The target was a putative bacterial pterin-4-alpha-carbinolamine dehydratase: MKAISEKQINERLKEFEGWEYQEGALHTIFEFEDFKEAFSAMTRIAFECENLNHHPEWSNVYNSLEIYLSTHDADGVTEKDFELAAIIDELIG

The starting binder was a 115-residue nanobody: QVQLVESGGGLVQAGGSLRLSCAASGFTDPILITAWYRQAPGKEREWVAAIWVSSGGPKYADSVKGRFTISRDNAKNTVYLQMNSLKPEDTAVYYCYVRSAGKYWGQGTQVTVSA

Predicted complex (target, then binder):
Amino acid sequence: MKAISEKQINERLKEFEGWEYQEGALHTIFEFEDFKEAFSAMTRIAFECENLNHHPEWSNVYNSLEIYLSTHDADGVTEKDFELAAIIDELIG
Amino acid sequence: QVQLVESGGGLVQAGGSLRLSCAASGFTDPILITAWYRQAPGKEREWVAAIWVSSGGPKYADSVKGRFTISRDNAKNTVYLQMNSLKPEDTAVYYCYVRSAGKYWGQGTQVTVSA
Repeated sequence: MKAISEKQINERLKEFEGWEYQEGALHTIFEFEDFKEAFSAMTRIAFECENLNHHPEWSNVYNSLEIYLSTHDADGVTEKDFELAAIIDELIG
Repeated sequence: QVQLVESGGGLVQAGGSLRLSCAASGFTDPILITAWYRQAPGKEREWVAAIWVSSGGPKYADSVKGRFTISRDNAKNTVYLQMNSLKPEDTAVYYCYVRSAGKYWGQGTQVTVSA
């Protein structure tokens, strides 16, 4: 899987509302009603990560979930990162 | 120009089957997700089934598990929804949805299940 150029990443992100290119990764933050909702979302996302064999760097503090997506082997952002971002949007949005 | 063309809806008696089709054309960016949603009169649109294009398996809402099957024909760029053991509560307009770089919706096809 080859890393996508920064120019192409930024162009594609125009259609990924709430996501940005930051520190070599796709980045977003979600705010939930409470911890229970944030944890439920993380659980649903985790099952899909296993199906894709692709996992985020993420952190959760109470109702806040911060997510970074990148592909270590490609040293950047790949199509797998955009696929996972789209799946996350569908599960949470 | 992106187009999603749905077909296969209609009137069917409870316990019957229908197969919906959604032909996709005009996409220049990779297709990442294909899905079906439905909206019954006076209700909000709800998710029914989805395929993450590169993942192994389809996903289903609890209300349709075991009765509906989503599948995709990559050569024809077409997604299907096989609906079996239909119930009156399945009556709705069914929408094809595709996520590529952007989000795209079909026009909808009516499914009516009579008692």

The site considered here was mostly helical and rich in acidic residues, including the target's Glu15, Glu48, Glu79, Glu83, Asp89 and Glu90. Among them lay the basic Arg12 and Lys80 and the nonpolar Phe16, Leu52, Phe82, Ala86 and Ile87. Residues are numbered sequentially along each chain, not by an antibody convention. All structures and changes in binding came from computational prediction, with nothing measured at the bench.

## Candidate 1: positions 32 and 97

Leu32 to Lys in CDR1, together with Tyr97 to Phe in CDR3, scored below the starting nanobody. The pair added a charge and removed a hydroxyl, but neither design could be placed reliably on the target, so no contacts explained the difference. The starting sequence remained the current lead.

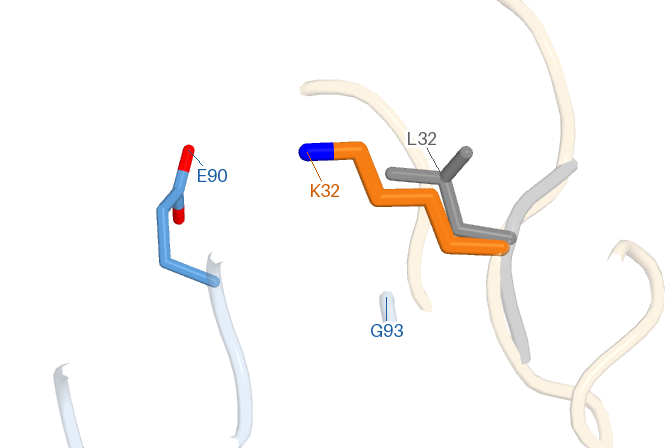
Leu32 to Lys near target Glu90 and Gly93, with the old binder overlaid on the new pose; old side chains are gray, new ones orange and target residues blue. Only one of the repeated predictions is pictured each time, with dashes for its possible hydrogen bonds; the text goes by what most predictions agree on, which may be fewer bonds.

## Candidate 2: positions 33 and 54

Predicted binding was weaker with Ile33 to Leu in CDR1 and Ser54 to Ala in CDR2. The binder's position remained uncertain, leaving no structural basis for blaming either substitution. Both were dropped.

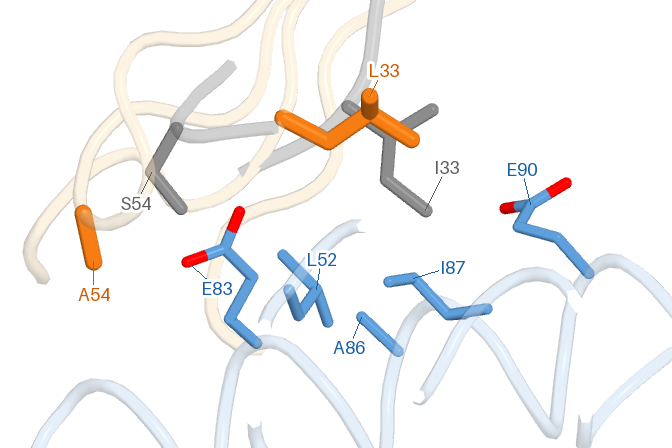
Ile33 to Leu and Ser54 to Ala, with target Leu52, Glu83, Ala86, Ile87 and Glu90.

## Candidate 3: position 55

Ser55 to Tyr in CDR2 underperformed the starting design in silico and was discarded. It put a large aromatic ring in place of a small polar group, but with no dependable complex the cause was unclear.

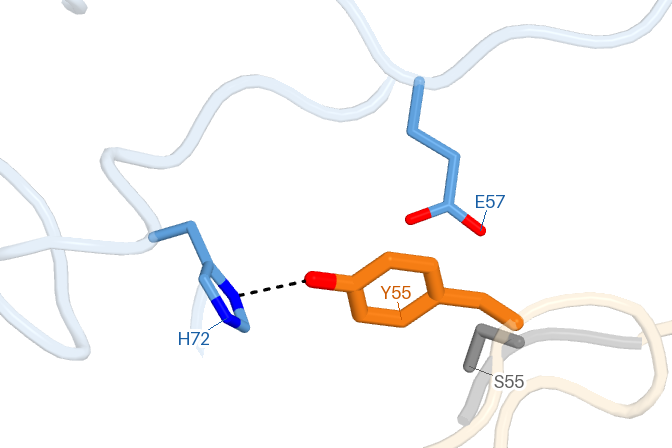
Ser55 to Tyr near target Glu57 and His72, with the old binder overlaid on the new pose.

## Candidate 4: position 54

Ser54 to Ile in CDR2 was predicted to be beneficial, and this candidate became the current lead. A credible binding mode now emerged, with Ile54 resting against the target's Glu79, Lys80 and Glu83 and its backbone hydrogen-bonding to Glu83. Glutamate and lysine have nonpolar stems beneath their charged tips, and isoleucine probably covered these better than serine could.

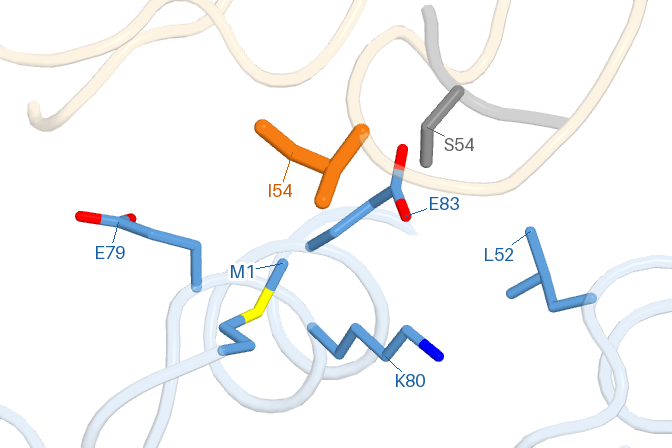
Ser54 to Ile, with target Met1, Leu52, Glu79, Lys80 and Glu83.

## Candidate 5: position 32

Leu32 to Lys, this time alone, ranked far lower than the current lead and was rejected. The CDR1 leucine had lain against target Phe82 and Glu83, whereas the lysine variant had no reliable placement. Although the surrounding surface was acidic, this spot apparently favored nonpolar packing over a complementary charge.

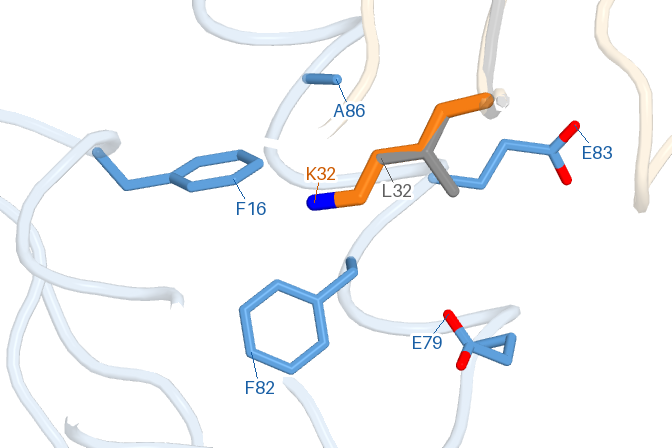
Leu32 to Lys overlaid on the earlier pose, with target Phe16, Glu79, Phe82, Glu83 and Ala86.

## Candidate 6: position 30

With Pro30 to Asp in CDR1, predicted binding was much weaker, and the current lead stood. Proline had contacted target Arg12 and Glu79, and the defined binding mode vanished with aspartate. Repulsion from Glu79 may have outweighed any attraction to Arg12.

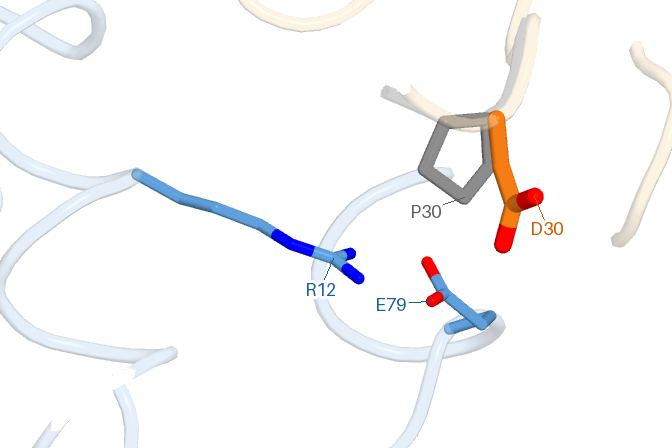
Pro30 to Asp overlaid on the earlier pose, with target Arg12 and Glu79.

## Candidate 7: position 54

Ile54 to Pro was predicted to be strongly deleterious and was set aside. The complex became uncertain, with no dependable replacement for isoleucine's contacts to target Glu79, Lys80 and Glu83. Proline lacks an amide hydrogen and restricts the backbone, so it probably disrupted the hydrogen bond to Glu83 as well as the packing.

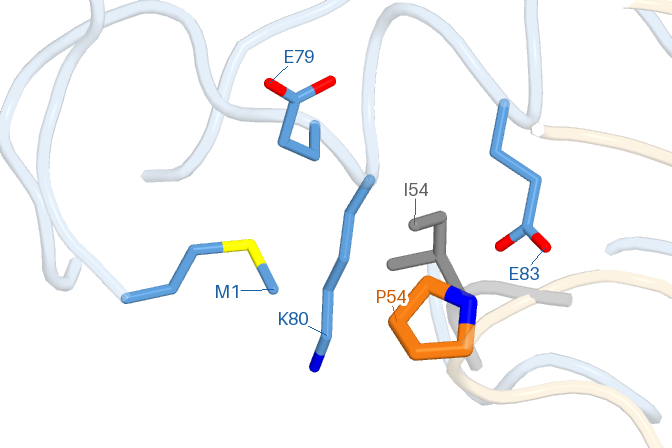
Ile54 to Pro overlaid on the earlier pose, with target Met1, Glu79, Lys80 and Glu83.

## Candidate 8: positions 55 and 101

The combination of Ser55 to Met in CDR2 and Ala101 to Glu in CDR3 scored far below the current lead and was not kept. Ser55 had touched target Lys80 and hydrogen-bonded to Glu83 through both backbone and hydroxyl, while Ala101 had sat against target Glu15. Methionine removed that hydroxyl, and glutamate brought like charges together. Either could explain why the variant found no convincing position.

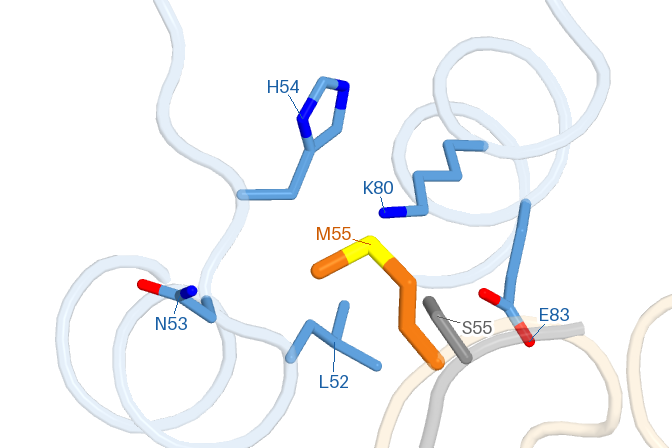
Ser55 to Met overlaid on the earlier pose, with target Leu52, Asn53, His54, Lys80 and Glu83.

## Candidate 9: positions 30 and 100

Pro30 to Ser in CDR1 and Ser100 to Thr in CDR3 together outperformed the current lead in silico, and both were carried forward. Ser30 traded proline's packing on target Arg12 and Glu79 for a hydrogen bond to Glu79, while residue 100 only grazed target Phe16 before and after. Elsewhere, the binder's Leu32 gained contact with Phe16, and its Ala101 lost contact with target Glu15. A neutral donor beside Glu79 was a plausible source of the gain, though this pair alone could not establish that.

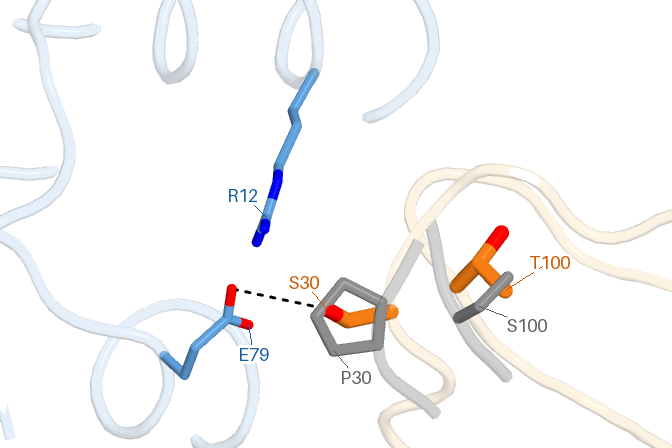
Pro30 to Ser and Ser100 to Thr, with target Arg12 and Glu79.

## Candidate 10: positions 54 and 55

Ile54 to Leu with Ser55 to Thr ranked much lower, leaving the current lead unchanged. Both original CDR2 residues had hydrogen-bonded to target Glu83, with Ile54 also covering Glu79 and Lys80, and Ser55 now touching Leu52. The substitutions preserved the chemistry, yet the model could no longer place the binder reliably. This suggested that shape mattered in at least one of the two positions.

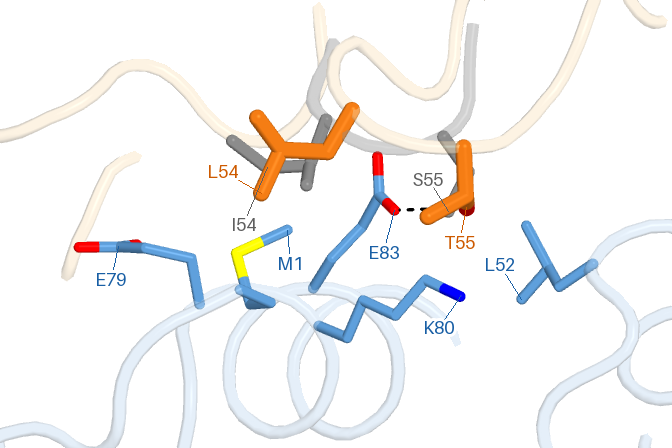
Ile54 to Leu and Ser55 to Thr, with target Met1, Leu52, Glu79, Lys80 and Glu83.

## Candidate 11: positions 97 and 104

Predicted binding was far weaker after Tyr97 to Leu and Tyr104 to Ile, both in CDR3, and neither was retained. Tyr97 had packed against and hydrogen-bonded to target Glu90, while Tyr104 had only brushed target Glu15. Leucine could not supply that hydrogen bond, but the loss of a well-defined complex could have come from either substitution.

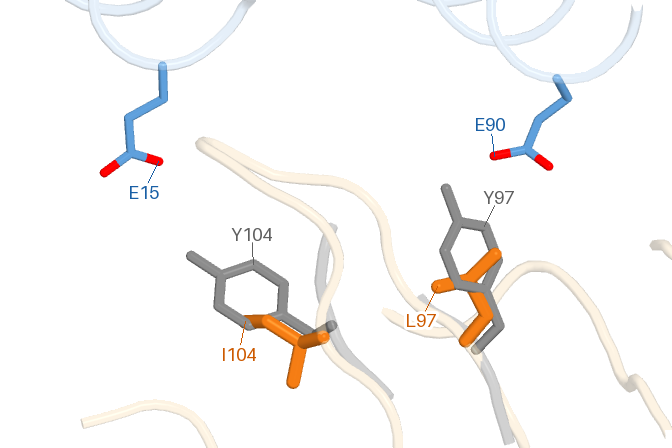
Tyr97 to Leu and Tyr104 to Ile overlaid on the earlier pose, with target Glu15 and Glu90.

## Candidate 12: positions 32 and 54

Leu32 to Tyr in CDR1, paired with Ile54 to Arg in CDR2, underperformed badly in silico and was discarded. Leu32 had nestled among target Phe16, Phe82, Glu83 and Ala86, and Ile54 against Glu79, Lys80 and Glu83. No trustworthy arrangement survived. Tyrosine may have been too bulky, or arginine poorly suited to packing beside Lys80.

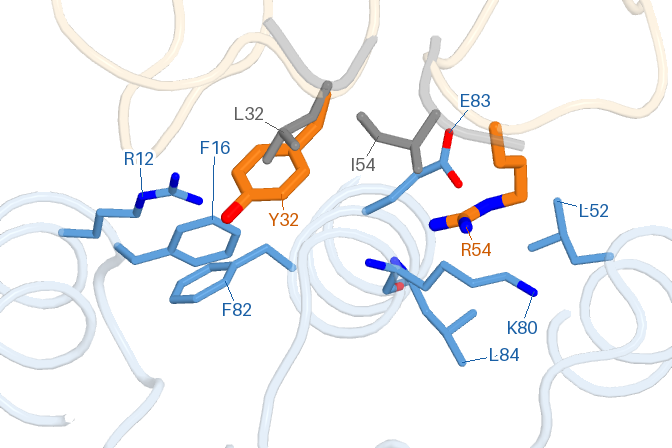
Leu32 to Tyr and Ile54 to Arg overlaid on the earlier pose, with target residues including Phe16, Lys80, Phe82 and Glu83.

## Candidate 13: position 53

Val53 to Ile in CDR2 scored far below the current lead and was dropped. Valine's only contact had been a backbone hydrogen bond to target Glu83, which isoleucine could in principle also make, so the contacts did not explain why the binding mode was lost. The extra carbon may have disturbed the loop's shape.

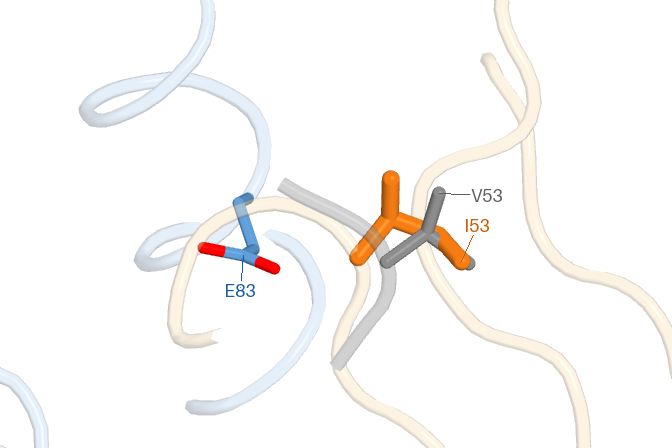
Val53 to Ile overlaid on the earlier pose, with target Glu83.

## Candidate 14: positions 57 and 97

Gly57 to Ile in CDR2 and Tyr97 to Asn in CDR3 were jointly predicted to be beneficial, and both entered the current lead. Glycine had made no consistent contact, whereas Ile57 reached target Leu52, a natural nonpolar partner. Asn97 gave up tyrosine's packing and hydrogen bond with target Glu90, showing that these were dispensable in this design. The new packing offered a likely explanation for the gain, but neither substitution was tested alone.

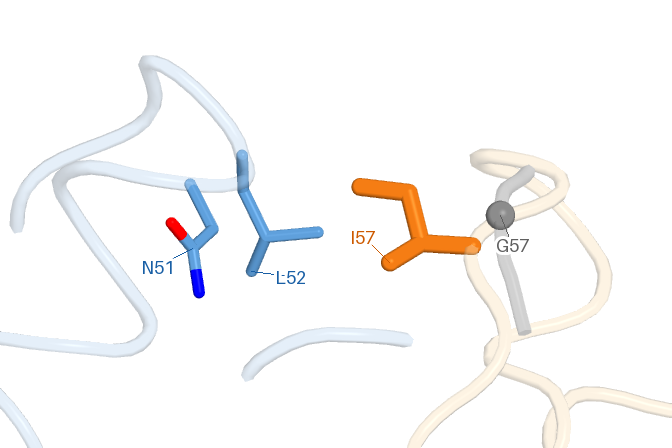
Gly57 to Ile, with target Asn51 and Leu52.

## Candidate 15: position 100

Thr100 to Ser, restoring the original CDR3 residue, ranked higher and was adopted. Both side chains made only glancing contact with target Phe16. Elsewhere, the binder's Asp29 no longer sat close to target Glu15, so relief of charge repulsion may have helped indirectly. The result also pointed to Ser30 as the useful half of candidate 9, although the background had since changed.

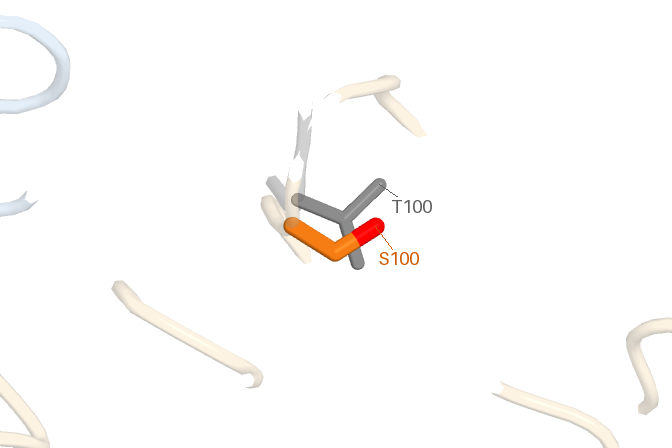
Thr100 to Ser, with no target residue near enough to be drawn.

## Candidate 16: position 99

Arg99 to His in CDR3 made predicted binding much weaker, and arginine was kept. It had lain across target Phe16 and Ala86 and formed a salt bridge with Asp89, but histidine retained only the Ala86 contact. The binder also lost Ala101's packing on target Arg12 and Gly102's backbone hydrogen bond to target Glu15. Shorter and mostly uncharged, histidine apparently could not hold the loop against this surface.

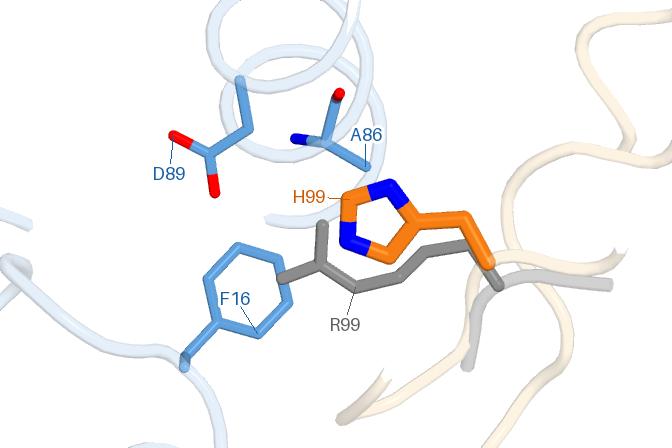
Arg99 to His, with target Phe16, Ala86 and Asp89.

## Candidate 17: position 104

Tyr104 to Arg in CDR3 was predicted to be highly deleterious and was rejected. Tyrosine had scarcely touched target Glu15, so its contacts did not account for the loss of a reliable complex. The ring may have supported the loop itself, which could also have mattered in candidate 11.

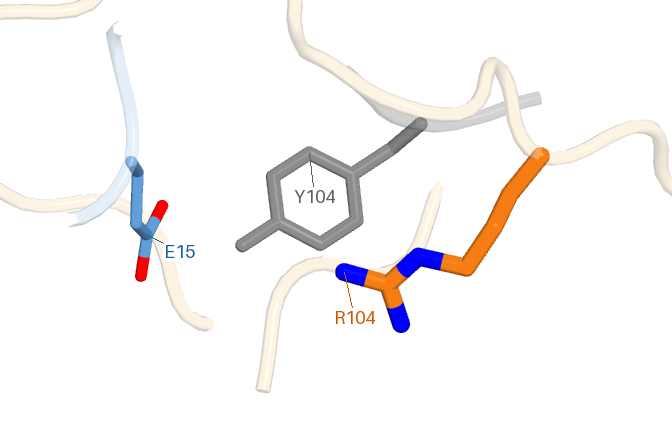
Tyr104 to Arg overlaid on the earlier pose, with target Glu15.

## What the predictions favored

The best design was candidate 15, carrying Pro30 to Ser, Ser54 to Ile, Gly57 to Ile and Tyr97 to Asn. It ranked far higher than the start, with moderate confidence in its predicted interface.

Its sequence was: QVQLVESGGGLVQAGGSLRLSCAASGFTDSILITAWYRQAPGKEREWVAAIWVISGIPKYADSVKGRFTISRDNAKNTVYLQMNSLKPEDTAVYYCNVRSAGKYWGQGTQVTVSA

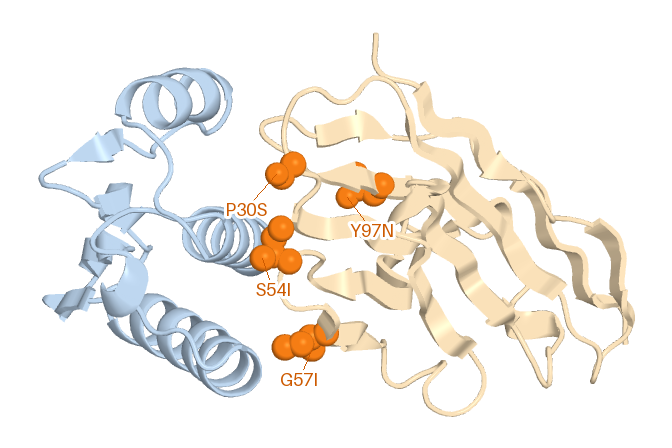
The whole final complex, with the target pale blue, the binder pale orange and side chains differing from the start as orange spheres.

The predictions favored a binder whose CDR2 gripped target Glu83 through the backbones of Val53, Ile54 and Ser55 and the small hydroxyl side chain of Ser55. Aliphatic binder residues surrounded this anchor: Ile54 on the stems of Glu79, Lys80 and Glu83, Leu32 against Phe16, Phe82 and Ala86, Ile33 against Ala86 and Ile87, and Ile57 against Asn51 and Leu52. The binder's Trp52 covered target Leu52 and Ile87 and hydrogen-bonded to Glu48, though it was never varied.

Polar groups were favored where they met a specific partner. Position 99 called for a long, positive side chain reaching target Asp89, and position 30 for a neutral donor to target Glu79. Binder Asp29, Lys59 and Tyr37, all untested, paired with target Arg12, Glu48 and Glu90 respectively, while binder Ala101 and Gly102 sat against target Glu15.

The models argued against adding positive charge simply because the site was acidic, as at binder positions 32 and 104. They also disfavored an acid at 30, proline at 54, and even conservative substitutions within residues 53 to 55, where the best design kept Val, Ile and Ser.